Shaping a minibinder against a YlbF family regulator

The starting design is a 63-residue minibinder whose two helices, joined by a loop, lie against a helical surface of a YlbF family regulator from a Kiritimatiellia bacterium. All structures and binding effects described here are computed, not measured.

Target sequence: MKKELPIANHSPVLQKTAELCQTILEQPAYLRMRDDIMAFLQNEEARAQYEDLCTLQENLHRKQDEGAVISDEEMEAFEQAEALFLASPQAVPFIEAQQSMHEIESEIMEYVRRTFELGRVPQESDFEGGSCGEGCGCHG

Starting design: SEEKRRRVEELRRIYRHFSRLERRLEARYDGSSRLLRRFIRAITRMLRIARAEIERLERELAQ

Here is the predicted structure of the unmutated complex.
């Protein structure tokens, strides 16, 4: 299970970063998220439904850029494609896995960013006005 | 090992397909749509996970 880490021996910061990355990969939550994404990838119907949804969103965005009117029929087609996708057993786990990975990445990057801004290791109070706290992970 | 080769072929096909979709969406994306950005980011993560699995399987096949 354990893989060799690309450790930069000349940088203590990069050495610790590699250890952090290894810890992330060993978290049961990460492994579950990875499995959910792989299950989605292995389901042809779910992939096709997701692609249809992406294509419809792409077309709606193009019309907005062009200043064109989006018809009721076009909005209904998008909503139907979304409902079809969400009915797939793999859809909600795939979406939640993507959101969870994004939240983990964001929290780590925010800690690093705040360290540079503050000149010290952040404490919980340093995130109370948190741009991520309520919208990213504070739901649960 | 025949099962692993079939899985690599399938994952590579899926990877190529969604890589084209990602590029198409990125060409459309002008920075203003949060929903389109979320689709692009989701595809990117999915592609990276697929690539990592392909590389793992190929390493096992080379043993």
């Amino acid at each position: 299970m354990k893989k060799e880490l690309p450790i930069a021996n000349h940088s203590p910061v990069l050495q610790k970063t590699a250890e952090l990355c290894q810890t992330i990969l060993e978290q049961p939550a990460y492994l579950r998220m990875r499995d959910d994404i792989m299950a989605f990838l292995q389901n042809e119907e779910a992939r096709a439904q997701y692609e249809d949804l992406c294509t419809l969103q792409e077309n709606l965005h193009r019309k907005q850029d062009e200043g064109a009117v989006i018809s009721d029929e076009e909005m209904e087609a998008f909503e139907q494609a979304e409902a079809l996708f969400l009915a797939s057993p793999q859809a909600v786990p795939f979406i939640e896995a993507q959101q969870s990975m994004h939240e983990i990445e964001s929290e780590i990057m925010e800690y690093v960013r705040r360290t540079f801004e503050l000149g010290r290791v952040p404490q919980e109070s340093d995130f109370e006005g948190g741009s991520c706290g309520e919208g990213c992970g504070c739901h649960g | 090992s025949e099962e692993k080769r079939r899985r690599v072929e399938e994952l590579r096909r899926i990877y190529r397909h969604f890589s084209r979709l990602e590029r198409r969406l990125e060409a459309r994306y002008d920075g203003s749509s949060r929903l389109l950005r979320r689709f692009i980011r989701a595809i990117t993560r999915m592609l990276r996970i697929a690539r990592a699995e392909i590389e793992r399987l190929e390493r096992e096949l080379a043993q």

Binder helix 1 follows a largely polar strip of the target that includes Arg47, Glu51, Cys54 and Glu58. Helix 2 runs from target Gln57 and His61 to a hydrophobic patch around target Ile37, Leu41 and Phe94. Each mutant is compared with the parent sequence, meaning the best design so far, and all substitutions are in the binder.

Q: What does H17R/L35R do to the starting design?

A: The mutant is predicted to bind better and becomes the parent sequence. On helix 1, Arg17 replaces histidine's hydrogen bond to target Glu51 with a salt bridge. On helix 2, Arg35 keeps leucine's contact with target Gln57, reaches Phe78 and pairs with Glu82. Both plausibly suit this acidic surface, but their contributions cannot be separated.

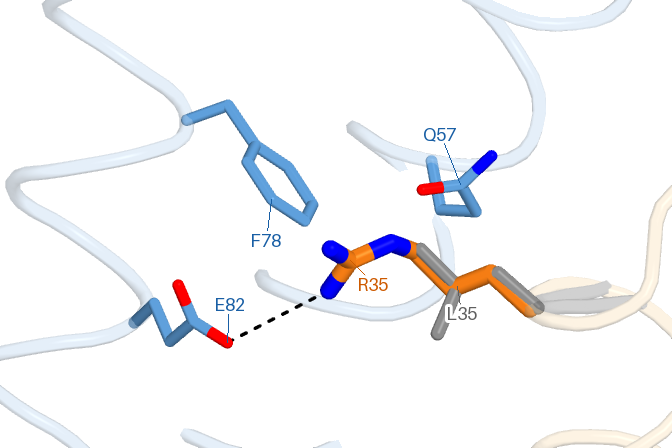
L35R with target Gln57, Phe78 and Glu82, showing the old side chain in gray, the new in orange and target residues in blue. Throughout, dashed lines are the polar contacts of just the one model drawn; a bond that most other predictions lack is treated as absent in the text.

Q: How does L25F, on helix 1, fare?

A: It is predicted to bind far worse, so Leu25 stays. Phenylalanine touches target Cys54 and Glu58 as leucine does, but binder Arg17 and Leu21 stop packing against target Glu51, and binder Arg24 loses its hydrogen bond to target Thr55. The bulkier ring may push the helix out of place.

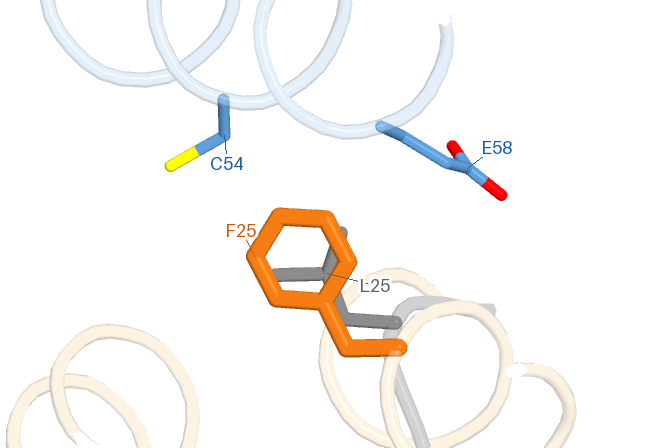
L25F beside target Cys54 and Glu58.

Q: What happens with F39M, on helix 2?

A: This mutant is predicted to bind better, and Met39 is carried forward. It gives up the ring's contact with target Tyr50 while keeping Leu53, Cys54 and Gln57. Binder Ile43 now meets target Tyr50, binder Ala42 reaches target Phe94, and binder Arg35 hydrogen-bonds to target Gln57. A flexible side chain may let the helix settle more snugly.

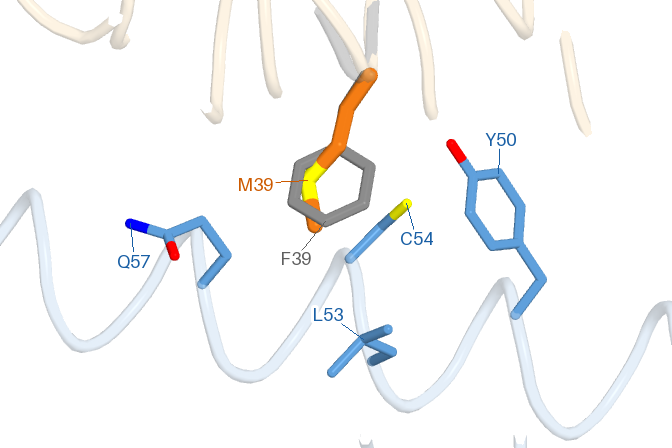
F39M among target Tyr50, Leu53, Cys54 and Gln57.

Q: What is the effect of R45F/R56Q, both on helix 2?

A: Predicted binding is about the same, and neither substitution is kept. Phe45 retains arginine's packing against target Gln98 and Met101 but loses the salt bridge to Glu105. A new hydrogen bond from binder Arg41 to target His102 may compensate. Position 56 has no lasting contact either way.

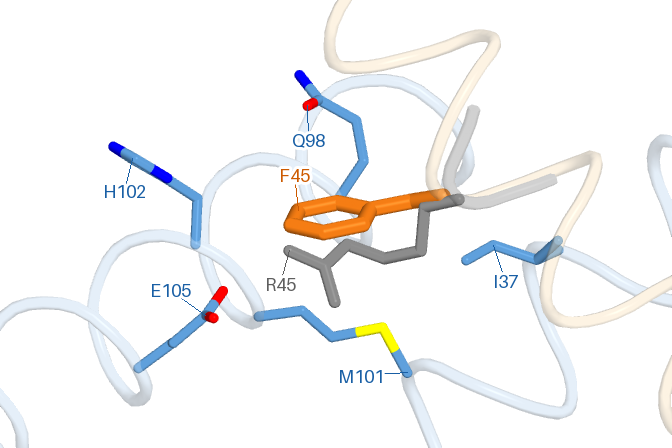
R45F with target Ile37, Gln98, Met101, His102 and Glu105.

Q: How does R41Q, on helix 2, compare with the parent sequence?

A: The two are predicted to bind similarly, so Arg41 remains. Arginine rests against target His102, whereas glutamine only grazes target Gln98. Binder Arg45 picks up the histidine contact, perhaps covering the loss.

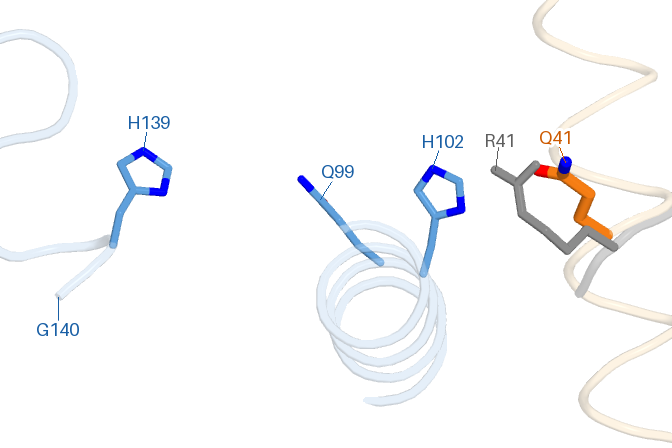
R41Q with target Gln99, His102, His139 and Gly140.

Q: What follows from R17Q/L36Y, one substitution on each helix?

A: The pair is predicted to bind worse and is dropped. Gln17 reduces the salt bridge with target Glu51 to a hydrogen bond. Tyr36 adds target Gln57 and Glu58 to leucine's contact with His61, but binder Leu25, Arg35 and Met39 each lose an interaction. Lost charge, crowding by the ring or both could be responsible.

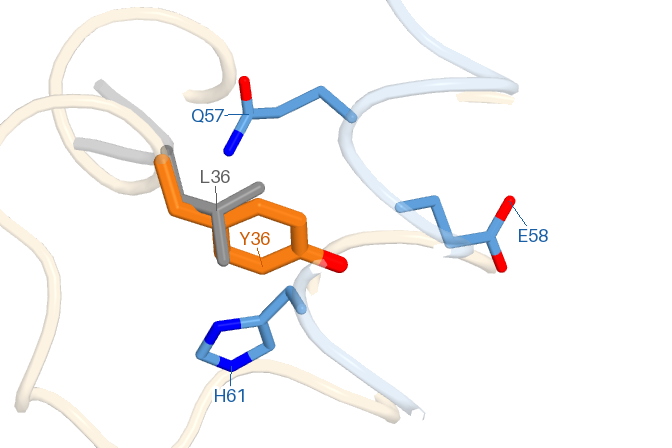
L36Y beside target Gln57, Glu58 and His61.

Q: What does the charge reversal R13E do on helix 1?

A: Little changes in predicted binding, and the parent sequence stands. Neither side chain holds a contact with the target, which probably explains the tolerance. Binder Arg17 stops packing against target Glu51 without evident cost.

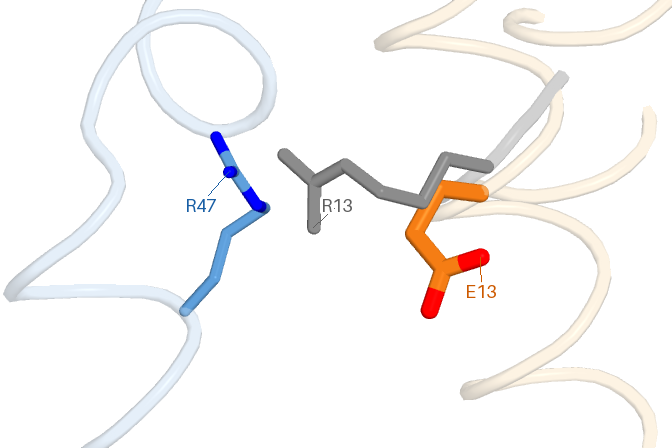
R13E with target Arg47.

Q: How does the design respond to F18A, on helix 1?

A: It is predicted to bind far worse, so Phe18 is retained. In the parent sequence the ring lies against target Arg47 and Glu51, presumably along their hydrocarbon portions. The alanine mutant cannot be placed reliably on the target, so its contacts are unknown, but the result suggests that the ring anchors the helix.

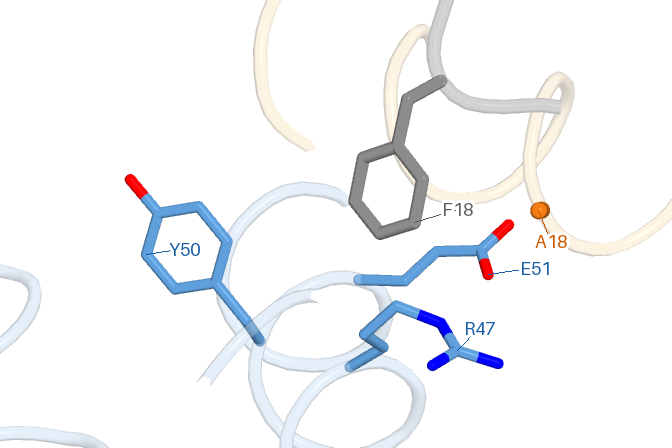
F18A laid onto the pose of the parent sequence, with target Arg47, Tyr50 and Glu51.

Q: What does R45F do on its own?

A: Predicted binding stays level, and the substitution is not adopted. The ring keeps target Gln98 and Met101 and adds Ile37 and Ala97, while the salt bridge to Glu105 disappears. Extra hydrophobic packing seems to balance the lost charge pair.

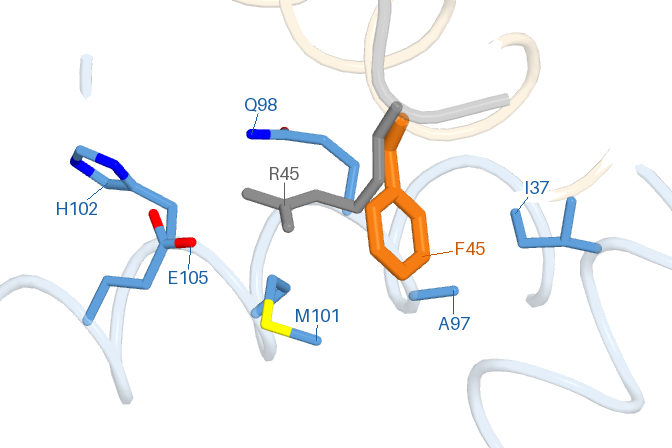
R45F with target Ile37, Ala97, Gln98, Met101, His102 and Glu105.

Q: What about R37Q, on helix 2?

A: The mutant is predicted to bind much like the parent sequence, which stays. Neither residue at this position engages the target consistently, and a new hydrogen bond between binder Arg41 and target His102 brings no clear gain.

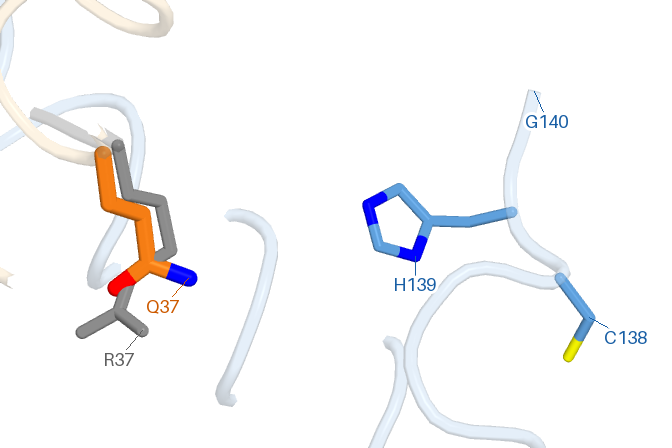
R37Q with target Cys138, His139 and Gly140.

Q: What happens when R28E/R35N replaces an arginine on each helix?

A: No clear change in binding is predicted, and both arginines stay. Glu28 keeps the backbone hydrogen bond to target His61 and trades a salt bridge with target Asp65 for one with Arg62, though it sits near the like-charged Asp65. Asn35 still hydrogen-bonds to target Gln57 but loses Phe78 and Glu82. The effects may cancel, or both may be small.

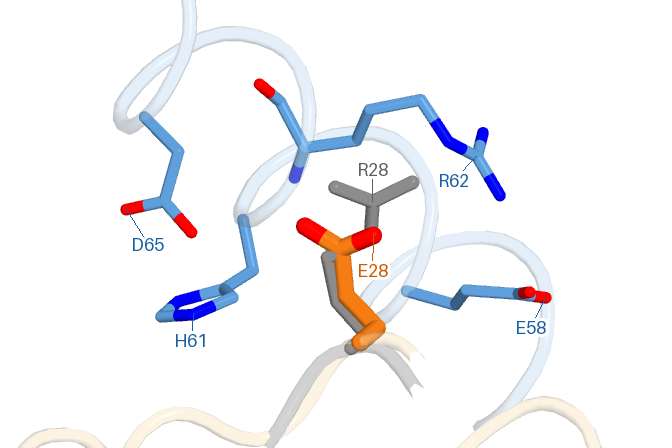
R28E among target Glu58, His61, Arg62 and Asp65.

Q: How does R41Q/M46A, on helix 2, turn out?

A: It is predicted to bind about equally well and is not carried forward. Gln41 again lets go of target His102. Met46 touches target Ile37, Phe40, Leu41 and Phe94, whereas alanine reaches only Leu41. Binder Ile14 and Phe18 gain contacts with target Leu41 and Phe40 respectively, so helix 1 may partly fill the vacancy.

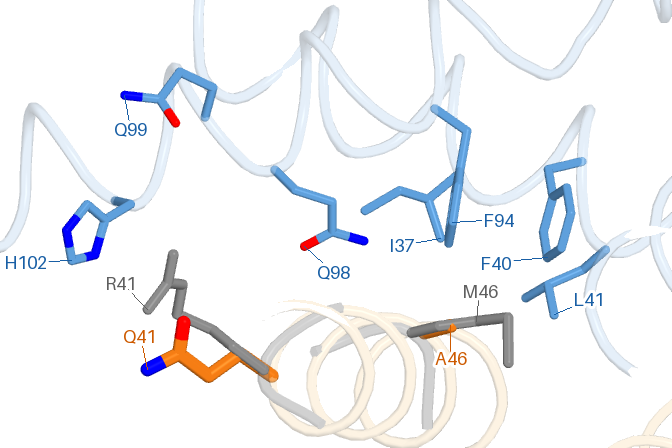
R41Q/M46A with target Ile37, Phe40, Leu41, Phe94, Gln98, Gln99 and His102.

Q: What does R13E/R28S do on helix 1?

A: Predicted binding is essentially unchanged, and the parent sequence remains. Position 13 still has no steady partner. Ser28 loses target Arg62 and Asp65, but hydrogen-bonds to Glu58 and keeps the backbone bond to His61. Binder Asp30, in the loop, also bonds to that histidine, possibly offsetting the loss.

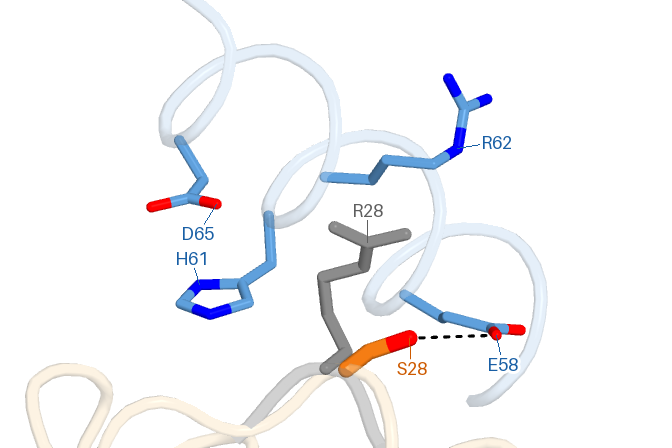
R28S with target Glu58, His61, Arg62 and Asp65.

Q: What is the result of R24Y/R28K, on the same helix?

A: This mutant is predicted to bind worse and is set aside. Tyr24 hydrogen-bonds to target Glu58, but lacks arginine's salt bridge there and its bond to Thr55. Lys28 merely rests against target Glu58, losing His61, Arg62 and Asp65. The tolerance of position 28 points toward Tyr24 as the cause, although lysine also loses a backbone bond that glutamate and serine preserve.

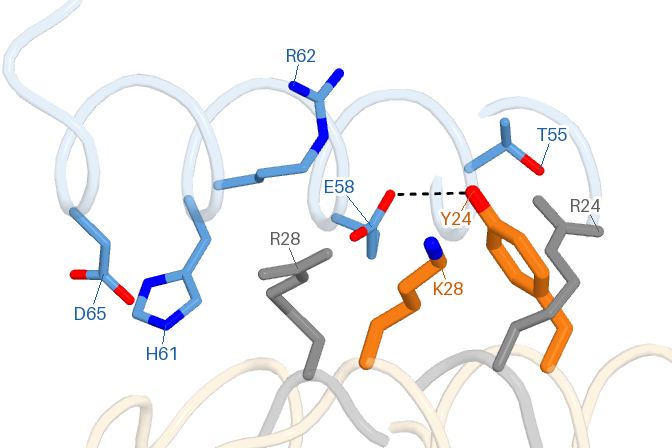
R24Y/R28K with target Thr55, Glu58, His61, Arg62 and Asp65.

Q: How does I49F, on helix 2, affect the design?

A: Comparable binding is predicted, so Ile49 stays. The ring keeps target Arg34 and Ile37 but loses Met38, while binder Glu10 gains a salt bridge to target Arg47. This part of the hydrophobic patch appears to accept extra bulk without rewarding it.

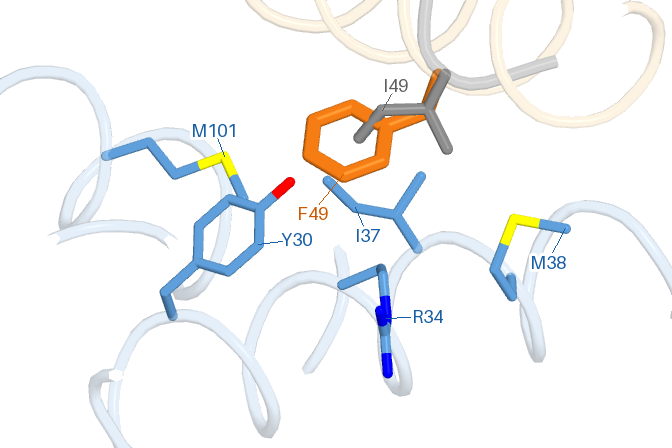
I49F with target Tyr30, Arg34, Ile37, Met38 and Met101.

Q: What does R28S do alone?

A: It leaves predicted binding about where it was and is not kept. Serine again exchanges the salt bridge to target Asp65 for a hydrogen bond to Glu58 and preserves the backbone bond to His61. The long, charged side chain therefore seems dispensable here.

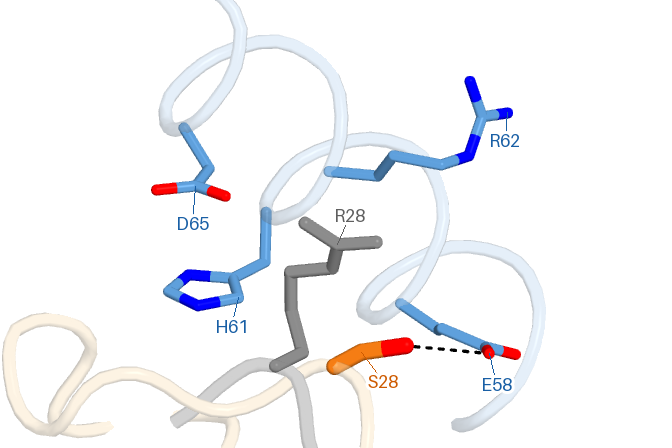
R28S alone, beside target Glu58, His61, Arg62 and Asp65.

Q: What comes of R45Y, on helix 2?

A: The mutant is predicted to bind better and becomes the parent sequence. Tyr45 keeps target Gln98 and Met101, adds His102, and replaces the salt bridge to Glu105 with a hydrogen bond. Binder Arg48 now pairs with that glutamate. Since phenylalanine brings no gain here, the hydroxyl probably makes the difference, combining a polar link with ring packing.

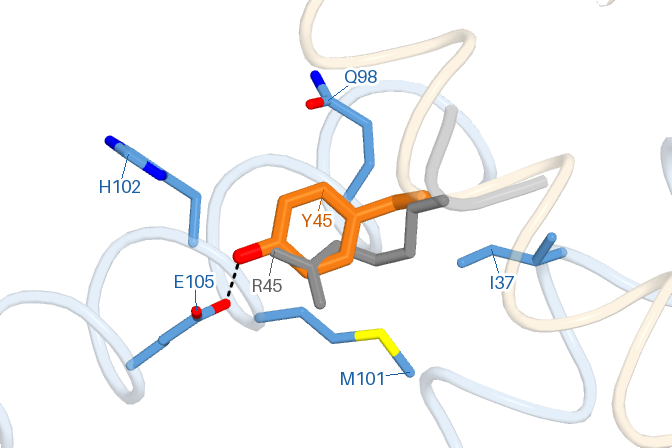
R45Y with target Ile37, Gln98, Met101, His102 and Glu105.

Q: How does L21F/R24L, on helix 1, perform?

A: It is predicted to bind worse, and neither substitution is kept. Phe21 touches target Glu51 and Cys54 just as leucine does, while Leu24 loses arginine's links to target Thr55 and Glu58. Binder Arg28 also loses its backbone bond to target His61. The missing polar links are a plausible cause, but so is added bulk at position 21.

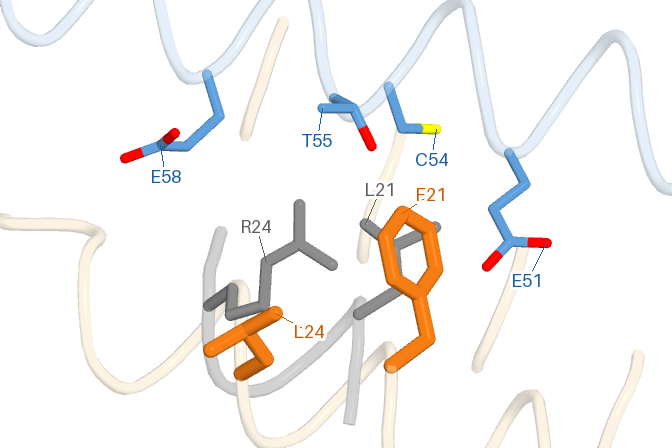
L21F/R24L with target Glu51, Cys54, Thr55 and Glu58.

The best design overall carries H17R/L35R/F39M/R45Y. It is predicted to bind far better than the starting design, and its interface is modelled with confidence.

Final design: SEEKRRRVEELRRIYRRFSRLERRLEARYDGSSRRLRRMIRAITYMLRIARAEIERLERELAQ

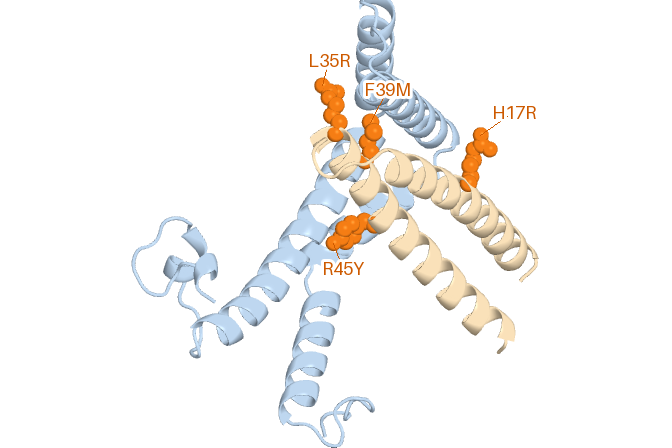
The final complex, with the target in pale blue, the binder in pale orange and the H17R/L35R/F39M/R45Y side chains as orange spheres.

On binder helix 1, the predictions favor the aromatic Phe18 against target Arg47 and Glu51, and a leucine-sized residue at position 25 beside target Cys54. They also favor arginines at binder positions 17, 24 and, on helix 2, 35, facing target Glu51, Glu58 and Glu82. That evidence comes only from double substitutions, and one mutant loses Arg35 without clear cost.

Elsewhere on helix 2, the predictions favor flexible Met39 against target Leu53, Cys54 and Gln57, and Tyr45, which both packs and hydrogen-bonds near target Glu105. Binder Met46 and Ile49 cover the hydrophobic patch but appear tolerant of size changes, while positions 13, 28, 37, 41 and 56 allow some variation. The changes to avoid are removing the ring at 18, adding one at 25 and, less certainly, crowding positions 21 or 36 while giving up the salt bridges along helix 1.